# Candidate notebook: a nanobody against GrlR

The target was GrlR, a negative regulator of the type III secretion system. Residue numbers run sequentially along each chain.

Target sequence: MKSGLYRVHFQTPLGSGSGVVFASNGRLWGGDAGMYYVGTYSEEGNNLTADISIDRHTSNAGVTSVFGADQVTIKINGQVDGDNVKASGTSPQAPGITFSAVMSFISE

Starting nanobody sequence: QVQLQESGGGLVQAGGSLRLSCVASGRITDNTVMVWFRQAPGKERKFVAAIYREKTYYAESVKGRFTISRDNAKNTVHLQMNSLKPEDTAVYYCHSRNRLTKLGYWGKGTQVTVSS

Here is the predicted structure of the unmutated complex.
């Protein structure tokens, strides 16, 4: 996948959200209005795997995450297709919740 | 603002059944997801089941044994728990989340204890 900034749109049964991710050299950083993401990724061909930690950076009274928790880890499997990535994942904090996301390249 | 009250917990032998209820004091709208979570002592709170409109979702460990349903006339969501196992022992929490505003609310929980 190209190194740079991506828009991400993600969803679970609890709802959806959007954020940004910067991915470079097997590392990623990102966030949205309340949560930040940090992690690592590996590619083999067009197959992507990632391990992501998500934690709250800003408390907004009453606003909750799509996982129902403020600290989660996610294991991701995805497919890279040009400037786009489609991914799904699971979390031990939310077993049985299907997580899905799409990423679109914005800028270097 | 939503207040949630769980009920129906208790002690039951393995293989038995319980029915949990969660009554909302505010309105459950078409944009509201109703969710059951559970938390065993010293463990993180874990997803159990959710209902959004006509769609239901279950953790793999409870699929086929638990059924979530709702009664919009009574502002109530239920969790029918069958074939209970000792590992189902936990405090069960009702959670509501509005998918548009992202506002979520939690009940105080109800204890479920499954003896072997």
């Amino acid at each position: 996948m190209k190194s740079g900034l991506y828009r991400v749109h993600f969803q679970t049964p609890l709802g959806s959200g959007s954020g940004v991710v910067f991915a470079s050299n097997g590392r990623l950083w990102g966030g949205d209005a309340g949560m930040y993401y940090v992690g690592t990724y590996s590619e083999e061909g067009n197959n992507l795997t990632a391990d992501i930690s998500i934690d709250r950076h800003t408390s907004n009274a009453g606003v909750t995450s799509v996982f129902g928790a403020d600290q989660v880890t996610i294991k991701i499997n995805g497919q890279v297709d040009g400037d786009n990535v489609k991914a799904s994942g699971t979390s031990p904090q939310a077993p049985g919740i299907t997580f899905s996301a799409v990423m679109s390249f914005i800028s270097e | 603002q939503v207040q949630l009250q769980e009920s129906g917990g208790g002690l039951v032998q393995a293989g038995g059944s319980l029915r949990l209820s969660c009554v909302a004091s505010g309105r459950i709208t078409d944009n509201t997801v109703m969710v059951w979570f559970r938390q065993a002592p010293g463990k993180e709170r874990k997803f159990v089941a959710a209902i959004y409109r006509e769609k239901t979702y279950y953790a793999e460990s409870v699929k086929g044994r638990f059924t979530i349903s709702r009664d919009n006339a009574k502002n109530t969501v239920h969790l029918q728990m069958n074939s209970l196992k000792p590992e189902d022992t936990a405090v069960y929490y009702c959670h509501s989340r509005n998918r548009l505003t992202k506002l979520g609310y939690w009940g105080k929980g109800t204890q479920v204890t499954v003896s072997s």

Every structure and every binding outcome in these notes was computed by a structure prediction model; none was measured in an assay.

## 1. p.Arg97Glu

p.Arg97Glu may render the binder, relative to the running best (here the starting nanobody), far less potent at binding the target. Arg97 sits in CDR3. Its side chain hydrogen-bonded to the target's backbone at Leu14, Thr64 and Ser65, bonded to Thr64's side chain as well, and lay against Val66. With Glu97 the model found no placement it could trust, so no new contacts could be read. Glutamate is shorter and carries the opposite charge, so it probably could not take over arginine's hydrogen bonds. The edit was dropped.

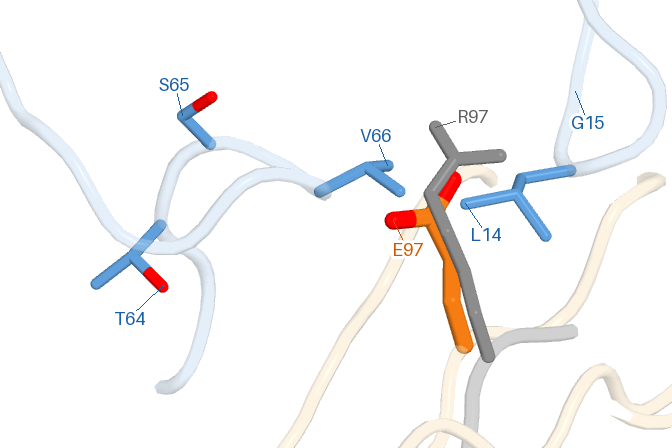
Close-up of p.Arg97Glu, with the old side chain in gray, the new one in orange and target residues Leu14, Gly15, Thr64, Ser65 and Val66 in blue. Each close-up shows one of several predicted models, with close polar atoms joined by dashes; the text counts only contacts that most of the models share.

## 2. p.Arg97Met

For the p.Arg97Met variant, we'd expect binding to be far weaker than the running best's. The same CDR3 arginine was replaced, this time by a long, flexible, uncharged side chain. The model again gave no reliable pose. Methionine could in principle still lie against Val66, but it cannot reproduce arginine's hydrogen bonds to Leu14, Thr64 and Ser65, which is the likeliest reason for the loss. The starting nanobody remained the running best.

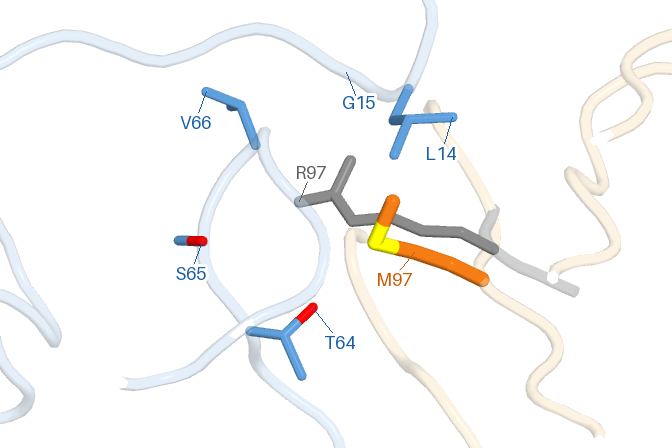
Close-up of p.Arg97Met, with target residues Leu14, Gly15, Thr64, Ser65 and Val66.

## 3. p.Tyr58His/p.Lys102Leu

The binder with p.Tyr58His/p.Lys102Leu should bind the target more avidly than the running best. Residue 58, in CDR2, made only marginal contact with the target's Gly96, as tyrosine and as histidine alike. Residue 102, in CDR3, changed more. Lys102 had offered a backbone-to-backbone hydrogen bond with Thr64, whereas Leu102 lay against Gly15, Ser65 and Val66. Nearby, the binder's Arg99 gained a backbone-to-backbone hydrogen bond with Ser16. A greasy side chain plausibly suits the surface around Val66 better than a charged one, but the edits were not tested apart. Both were carried forward.

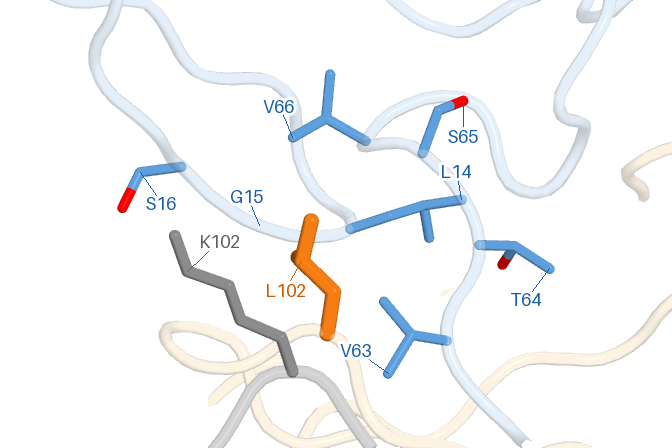
Close-up of p.Lys102Leu, with target residues Leu14, Gly15, Ser16, Val63, Thr64, Ser65 and Val66.

## 4. p.Arg99Tyr

What is modeled in this case is p.Arg99Tyr, and it appears to impair binding to the target severely. In the running best, Arg99 of CDR3 rested against the target's Gly15 and shared a backbone-to-backbone hydrogen bond with Ser16. For Tyr99 no dependable pose emerged. The old contacts do not explain this: a backbone hydrogen bond does not require an arginine side chain, and tyrosine can also pack. The edit was not kept.

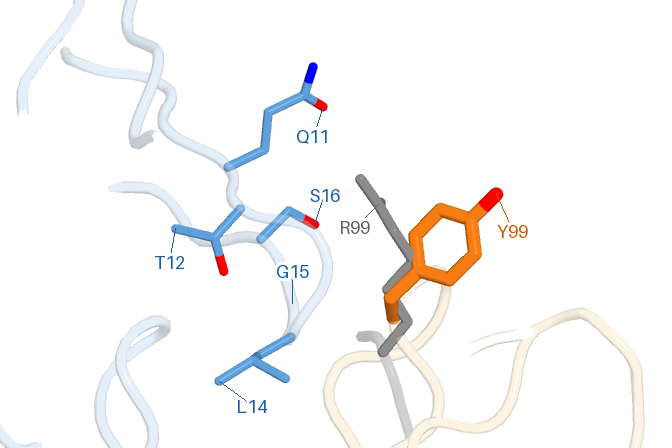
Close-up of p.Arg99Tyr, with target residues Gln11, Thr12, Leu14, Gly15 and Ser16.

## 5. p.Arg97Thr

Predicted binding of the target by this binder after p.Arg97Thr deteriorated sharply. In the running best, Arg97 still hydrogen-bonded to the backbone of Leu14, Thr64 and Ser65 and to Thr64's side chain, and it now also packed against Leu14. Thr97 left the model without a convincing arrangement of the two proteins. Threonine can form hydrogen bonds, but it is much shorter than arginine and probably could not span the same set of partners. Arg97 was retained.

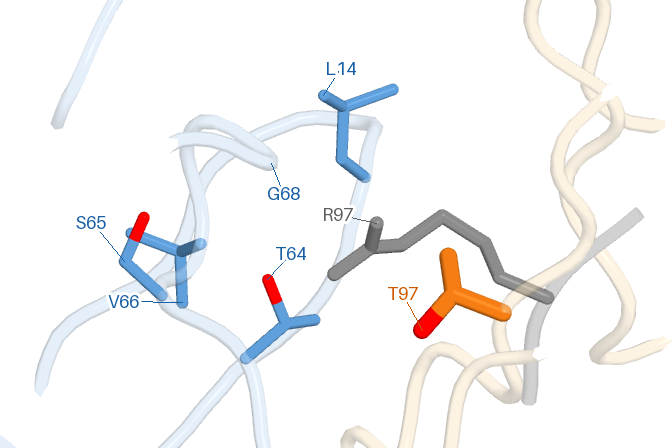
Close-up of p.Arg97Thr, with target residues Leu14, Thr64, Ser65, Val66 and Gly68.

## 6. p.Arg99Met

The computed affinity conferred by p.Arg99Met trails far behind that of the running best. The residue replaced was again the CDR3 arginine that touched Gly15 and paired through its backbone with Ser16. Met99 is of similar length but has no charge, and its placement on the target could not be resolved with confidence. As with Tyr99, the known contacts offer no clear cause, since the backbone bond does not depend on arginine's side chain. The running best stood.

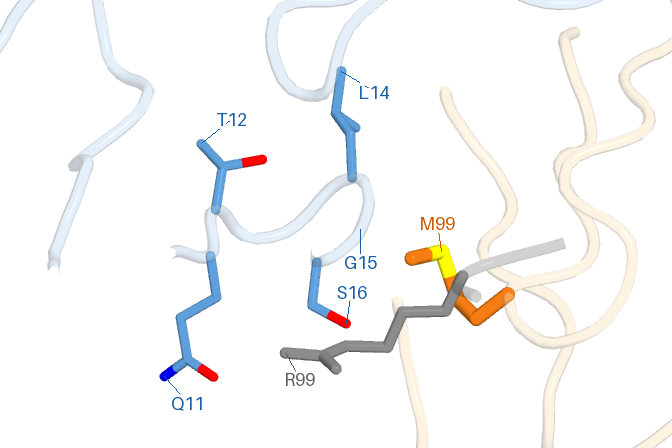
Close-up of p.Arg99Met, the variant laid onto the earlier design's pose, with target residues Gln11, Thr12, Leu14, Gly15 and Ser16.

## 7. p.Tyr57Ser

p.Tyr57Ser may render the binder, relative to the running best, more potent at binding the target. Tyr57, in CDR2, had packed against the target's Pro13. Ser57 still touched Pro13 despite its much smaller side chain, and the binder's framework residue Phe47 gained contact with Leu14. One possible reason is that losing the bulky ring let Phe47 settle against Leu14, a greasy partner that suits it. The edit was carried forward, joining His58 and Leu102.

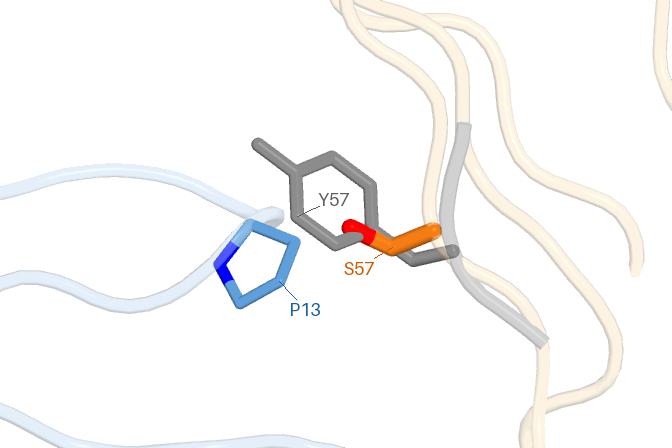
Close-up of p.Tyr57Ser, with target residue Pro13.

## 8. p.Ala50Gly/p.Arg97Lys

For the p.Ala50Gly/p.Arg97Lys variant, we'd expect binding to be far weaker than the running best's. Ala50, in CDR2, had only grazed the target's Pro13 and Leu14, while Arg97 held its hydrogen bonds to Leu14, Thr64 and Ser65. No trustworthy pose came out for the pair. Lysine keeps the positive charge but has fewer hydrogen-bonding groups than arginine, so it may not have held all those partners at once. The share owed to Gly50 is unknown. Neither edit was kept.

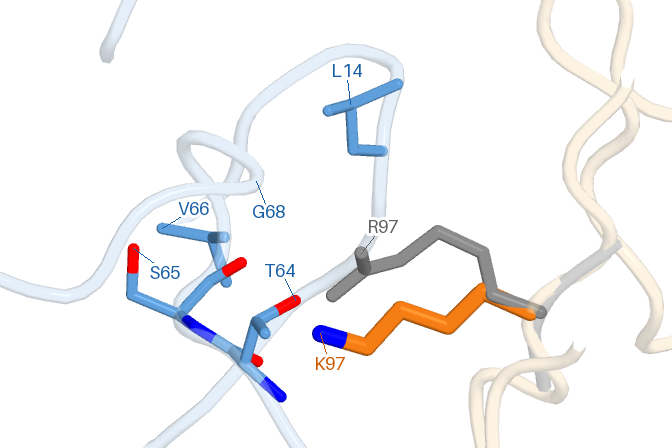
Close-up of p.Arg97Lys, the variant laid onto the earlier design's pose, with target residues Leu14, Thr64, Ser65, Val66 and Gly68.

## 9. p.Arg97Asp/p.Leu103Ser

The binder with p.Arg97Asp/p.Leu103Ser should bind the target far less avidly than the running best. Both residues lie in CDR3. Arg97 supplied the hydrogen bonds described above, and Leu103 packed against the target's Gly62 and Val63. The model could not seat the double variant reliably. Aspartate is short and negatively charged, so it is a poor stand-in for arginine; serine also gives up leucine's greasy contact with Val63. How much each edit cost cannot be separated. Both were discarded.

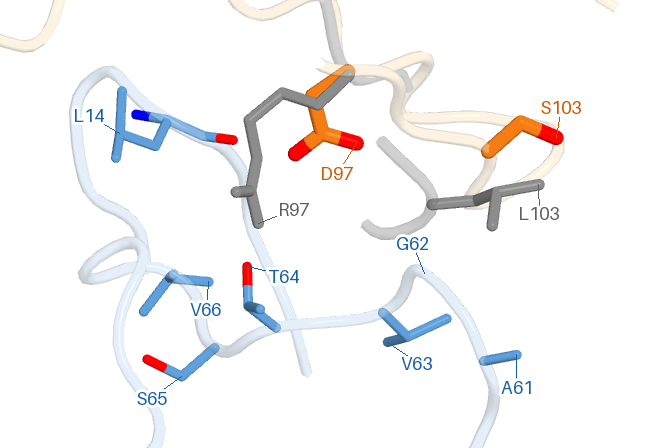
Close-up of p.Arg97Asp/p.Leu103Ser, the variant laid onto the earlier design's pose, with target residues Leu14, Ala61, Gly62, Val63, Thr64, Ser65 and Val66.

## 10. p.Arg97Gly/p.Gly104Gln

What is modeled in this case is p.Arg97Gly/p.Gly104Gln, and it appears to impair binding to the target severely. Arg97 was again the hydrogen-bonding hub, and Gly104, also in CDR3, shared a backbone-to-backbone hydrogen bond with the target's Gly62. The prediction settled on no clear pose. Glycine has no side chain with which to replace arginine's bonds, a likely part of the loss. Whether Gln104 did harm of its own stays open. The running best was unchanged.

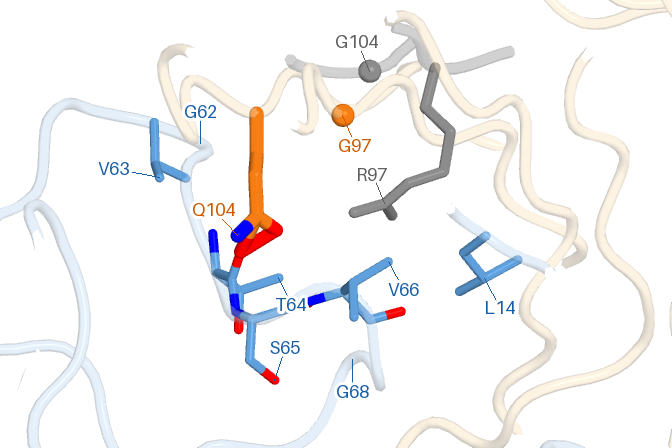
Close-up of p.Arg97Gly/p.Gly104Gln, with target residues Leu14, Gly62, Val63, Thr64, Ser65, Val66 and Gly68.

## 11. p.Ser57Leu/p.Leu102Ile

Predicted binding of the target by this binder after p.Ser57Leu/p.Leu102Ile deteriorated sharply. Here a pose was obtained, but the binder had shifted on the target. Leu57 touched Pro13 and Ile97 of the target, where Ser57 had touched Pro13 alone. Ile102 left Gly15, Ser65 and Val66 for Phe10 and Val63, and formed backbone-to-backbone hydrogen bonds with Ser16 and Thr64. The binder's Phe37, His95 and Arg99 gained contacts with Gly68, Thr64 and the backbone of Thr12, respectively. Phe47 lost Gly96, and Arg97 lost its side-chain bond to Thr64. That last loss may matter, though the contacts gained do not point to so large a drop. Both edits were rejected.

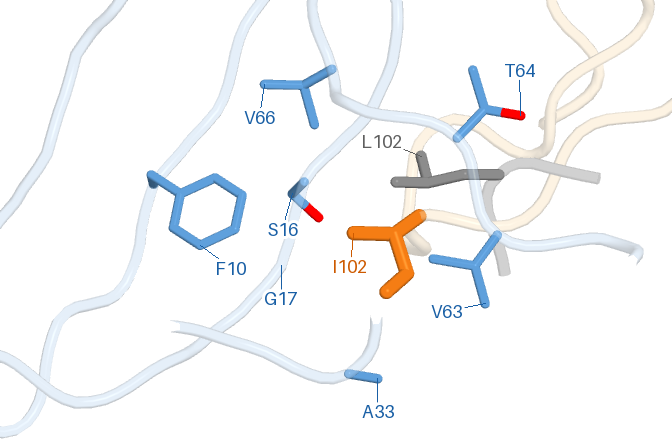
Close-up of p.Leu102Ile, with target residues Phe10, Ser16, Gly17, Ala33, Val63, Thr64 and Val66.

## 12. p.Arg99Tyr

The computed affinity conferred by p.Arg99Tyr trails far behind that of the running best. This edit had been tried before Ser57 was in place. In the present background, Arg99 bonded to the target's Ser16 twice, once backbone to backbone and once through its side chain. Tyr99 again produced no pose worth reading. The side-chain bond to Ser16 may have been missed, but the contacts alone do not account for the size of the loss. Arg99 stayed.

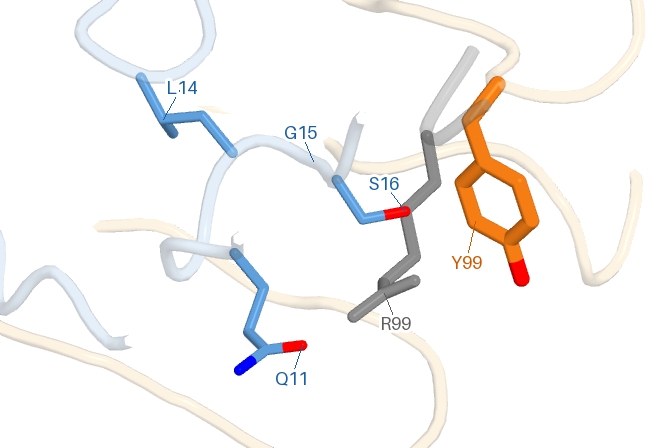
Close-up of p.Arg99Tyr, the variant laid onto the earlier design's pose, with target residues Gln11, Leu14, Gly15 and Ser16.

## 13. p.Arg97Ser/p.Gly104Ile

p.Arg97Ser/p.Gly104Ile may render the binder, relative to the running best, far less potent at binding the target. Arg97's bonds to Leu14, Thr64 and Ser65 and Gly104's backbone pairing with Gly62 were both put at stake, and the model returned no firm pose. Serine is polar but probably too short to cover arginine's partners. Ile104 places a bulky side chain where there had been none, yet its own effect cannot be told apart. Neither edit went forward.

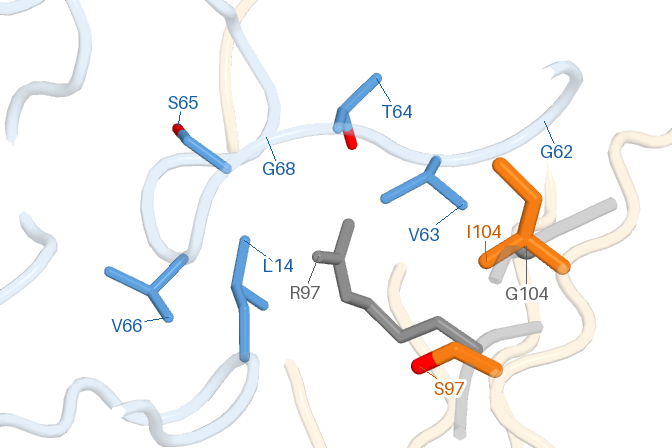
Close-up of p.Arg97Ser/p.Gly104Ile, the variant laid onto the earlier design's pose, with target residues Leu14, Gly62, Val63, Thr64, Ser65, Val66 and Gly68.

## 14. p.Arg99Tyr/p.Leu103Met

For the p.Arg99Tyr/p.Leu103Met variant, we'd expect binding to be far weaker than the running best's. Arg99 had held Ser16 of the target, and Leu103 had packed on Gly62 and Val63. The double variant's position on the target stayed uncertain. Tyr99 alone had already fared as badly in this same background, so the result says little about Met103, a greasy residue not unlike leucine. At the least, Met103 did not rescue Tyr99. The running best was kept.

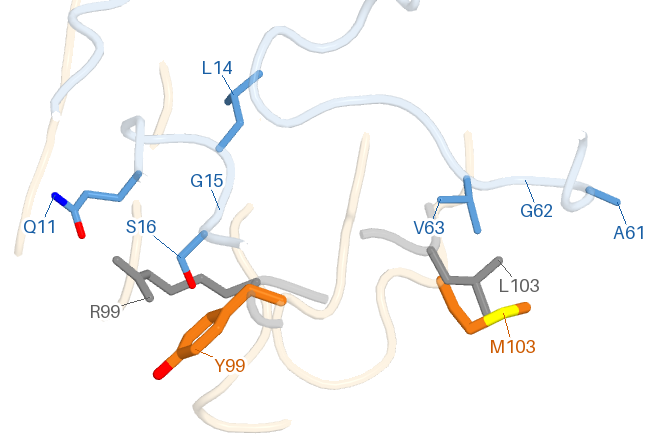
Close-up of p.Arg99Tyr/p.Leu103Met, the variant laid onto the earlier design's pose, with target residues Gln11, Leu14, Gly15, Ser16, Ala61, Gly62 and Val63.

## 15. p.Leu100Tyr

The binder with p.Leu100Tyr should bind the target far less avidly than the running best. Leu100, in CDR3, had only brushed the target's Ser16. With Tyr100 the model lost its confident placement. So slight a contact cannot explain so large a drop; an effect on the loop's own shape is possible, but nothing here shows it. Leu100 was restored.

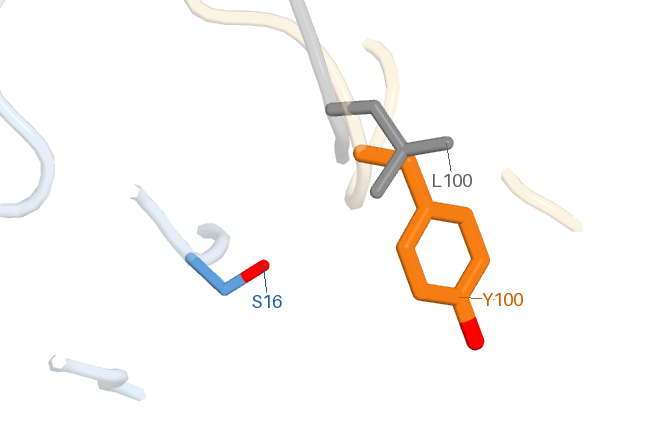
Close-up of p.Leu100Tyr, with target residue Ser16.

## 16. p.Arg99Tyr/p.Leu100Tyr

What is modeled in this case is p.Arg99Tyr/p.Leu100Tyr, and it appears to enhance binding to the target. Tyr99 packed against Leu14, Gly15 and Ser16 and kept the backbone-to-backbone hydrogen bond with Ser16, though Arg99's side-chain bond there was gone. Tyr100 still only skimmed Ser16. Among the binder's other residues, Val33 gained Leu14, Val35 lost it, and Phe47 lost Gly96. Tyr99's broad aromatic ring probably helps by covering Leu14 and Gly15. Yet each tyrosine alone had failed in this very background, so the gain belongs to the pair, and the contacts do not show why they need each other. Both were carried forward.

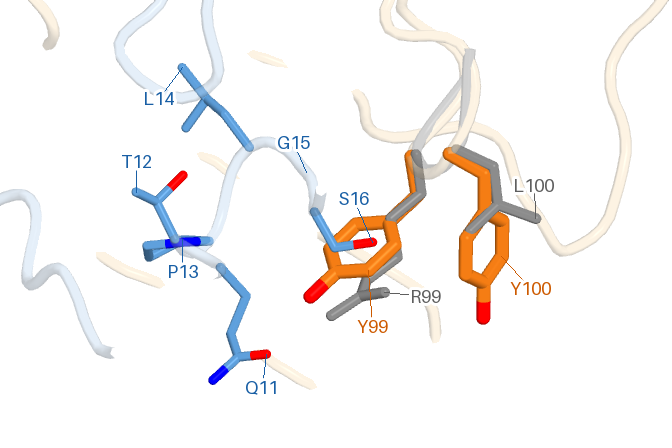
Close-up of p.Arg99Tyr/p.Leu100Tyr, with target residues Gln11, Thr12, Pro13, Leu14, Gly15 and Ser16.

## 17. p.Leu102Ile

Predicted binding of the target by this binder after p.Leu102Ile deteriorated sharply. Leu102 had lain on Gly15, Ser65 and Val66; Ile102 turned up against Ala33 and Val63 instead, with a backbone-to-backbone hydrogen bond to Thr64. The binder's Val35 gained Leu14 and Phe37 gained Gly68, but Arg97 lost its side-chain bond to Thr64 and Leu103 lost Val63. Isoleucine is as greasy as leucine but branches closer to the backbone, so shape, not greasiness, is the likelier problem. Leu102 was kept.

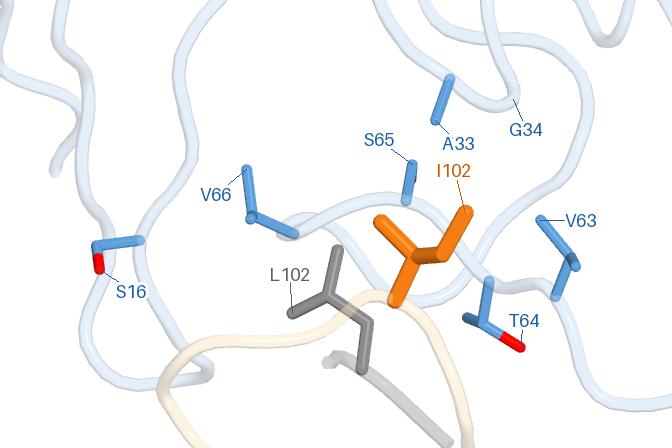
Close-up of p.Leu102Ile, with target residues Ser16, Ala33, Gly34, Val63, Thr64, Ser65 and Val66.

## 18. p.Leu102Tyr/p.Gly104Ser

The computed affinity conferred by p.Leu102Tyr/p.Gly104Ser trails far behind that of the running best. Tyr102 abandoned Gly15, Ser65 and Val66 for Asp32 and Val63, and made a backbone-to-backbone hydrogen bond with Thr64. Ser104 kept the backbone pairing with Gly62 and added a bond to Thr64. Elsewhere on the binder, Val35 and Phe37 gained Leu14 and Phe47 gained Gly96, while Arg97 lost its side-chain bond to Thr64, Tyr99 lost Leu14 and Leu103 lost Val63. Tyrosine is larger than leucine and may not fit the same spot, though Ser104's part is unresolved. Neither edit was kept.

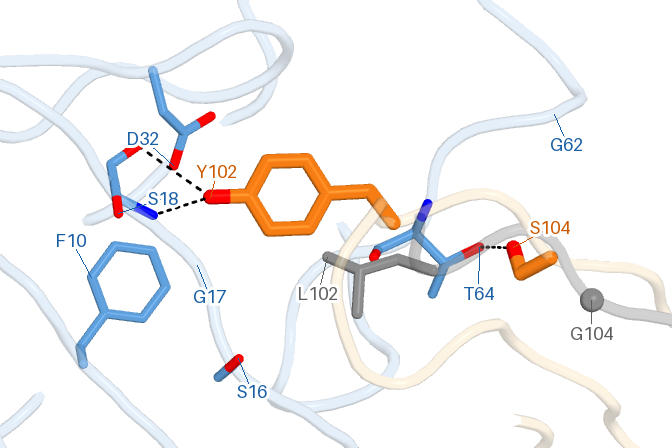
Close-up of p.Leu102Tyr/p.Gly104Ser, with target residues Phe10, Ser16, Gly17, Ser18, Asp32, Gly62 and Thr64.

## The overall best

The best design was the one reached with candidate 16. It carried p.Tyr57Ser/p.Tyr58His/p.Arg99Tyr/p.Leu100Tyr/p.Lys102Leu and was predicted to bind far better than the starting nanobody, with a confidently modeled interface.

Final nanobody sequence: QVQLQESGGGLVQAGGSLRLSCVASGRITDNTVMVWFRQAPGKERKFVAAIYREKTSHAESVKGRFTISRDNAKNTVHLQMNSLKPEDTAVYYCHSRNYYTLLGYWGKGTQVTVSS

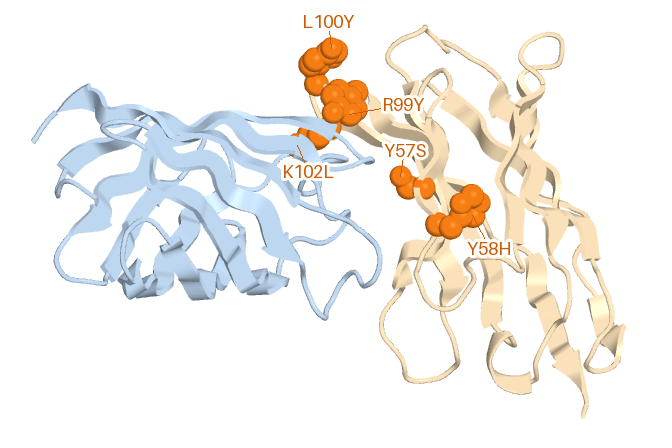
The whole final complex, with the target in pale blue, the binder in pale orange and the side chains that differ from the start as orange spheres.

## What this target wants from a binder

The predictions favor a CDR3 that reaches two neighboring parts of GrlR: the stretch from Leu14 to Ser16 and the loop from Gly62 to Val66. Position 97 is the clearest case. It calls for arginine, whose side chain bonds to Leu14, Thr64 and Ser65 together. Glu, Met and Thr each failed alone; Lys, Asp, Gly and Ser failed alongside a second edit. Neither positive charge nor polarity looks sufficient, though the lysine test was not a clean one.

Position 102 favors leucine, resting on Gly15, Ser65 and Val66. Isoleucine failed by itself, so a greasy side chain of the wrong shape is best avoided; tyrosine failed too, but only together with Ser104. Leucine's own gain over lysine arrived with His58 and remains shared.

Positions 99 and 100 are best treated as a unit. Two tyrosines were favored together, with Tyr99 covering Leu14 and Gly15, while either one alone was predicted to be harmful beside the original neighbor. Met99 fared no better.

In CDR2, a small serine at position 57 was favored over tyrosine, leaving room for Phe47 to meet Leu14. Leucine there was tried only with Ile102, which later failed by itself, so bulk at 57 is not settled.

Leu103, greasy against Gly62 and Val63, and Gly104, paired with Gly62 through its backbone, are sensible to keep. Their replacements were never tested alone, so how strictly they are needed is unknown. Val33 and Phe47, both resting on Leu14, were never edited; their contacts suggest keeping them greasy.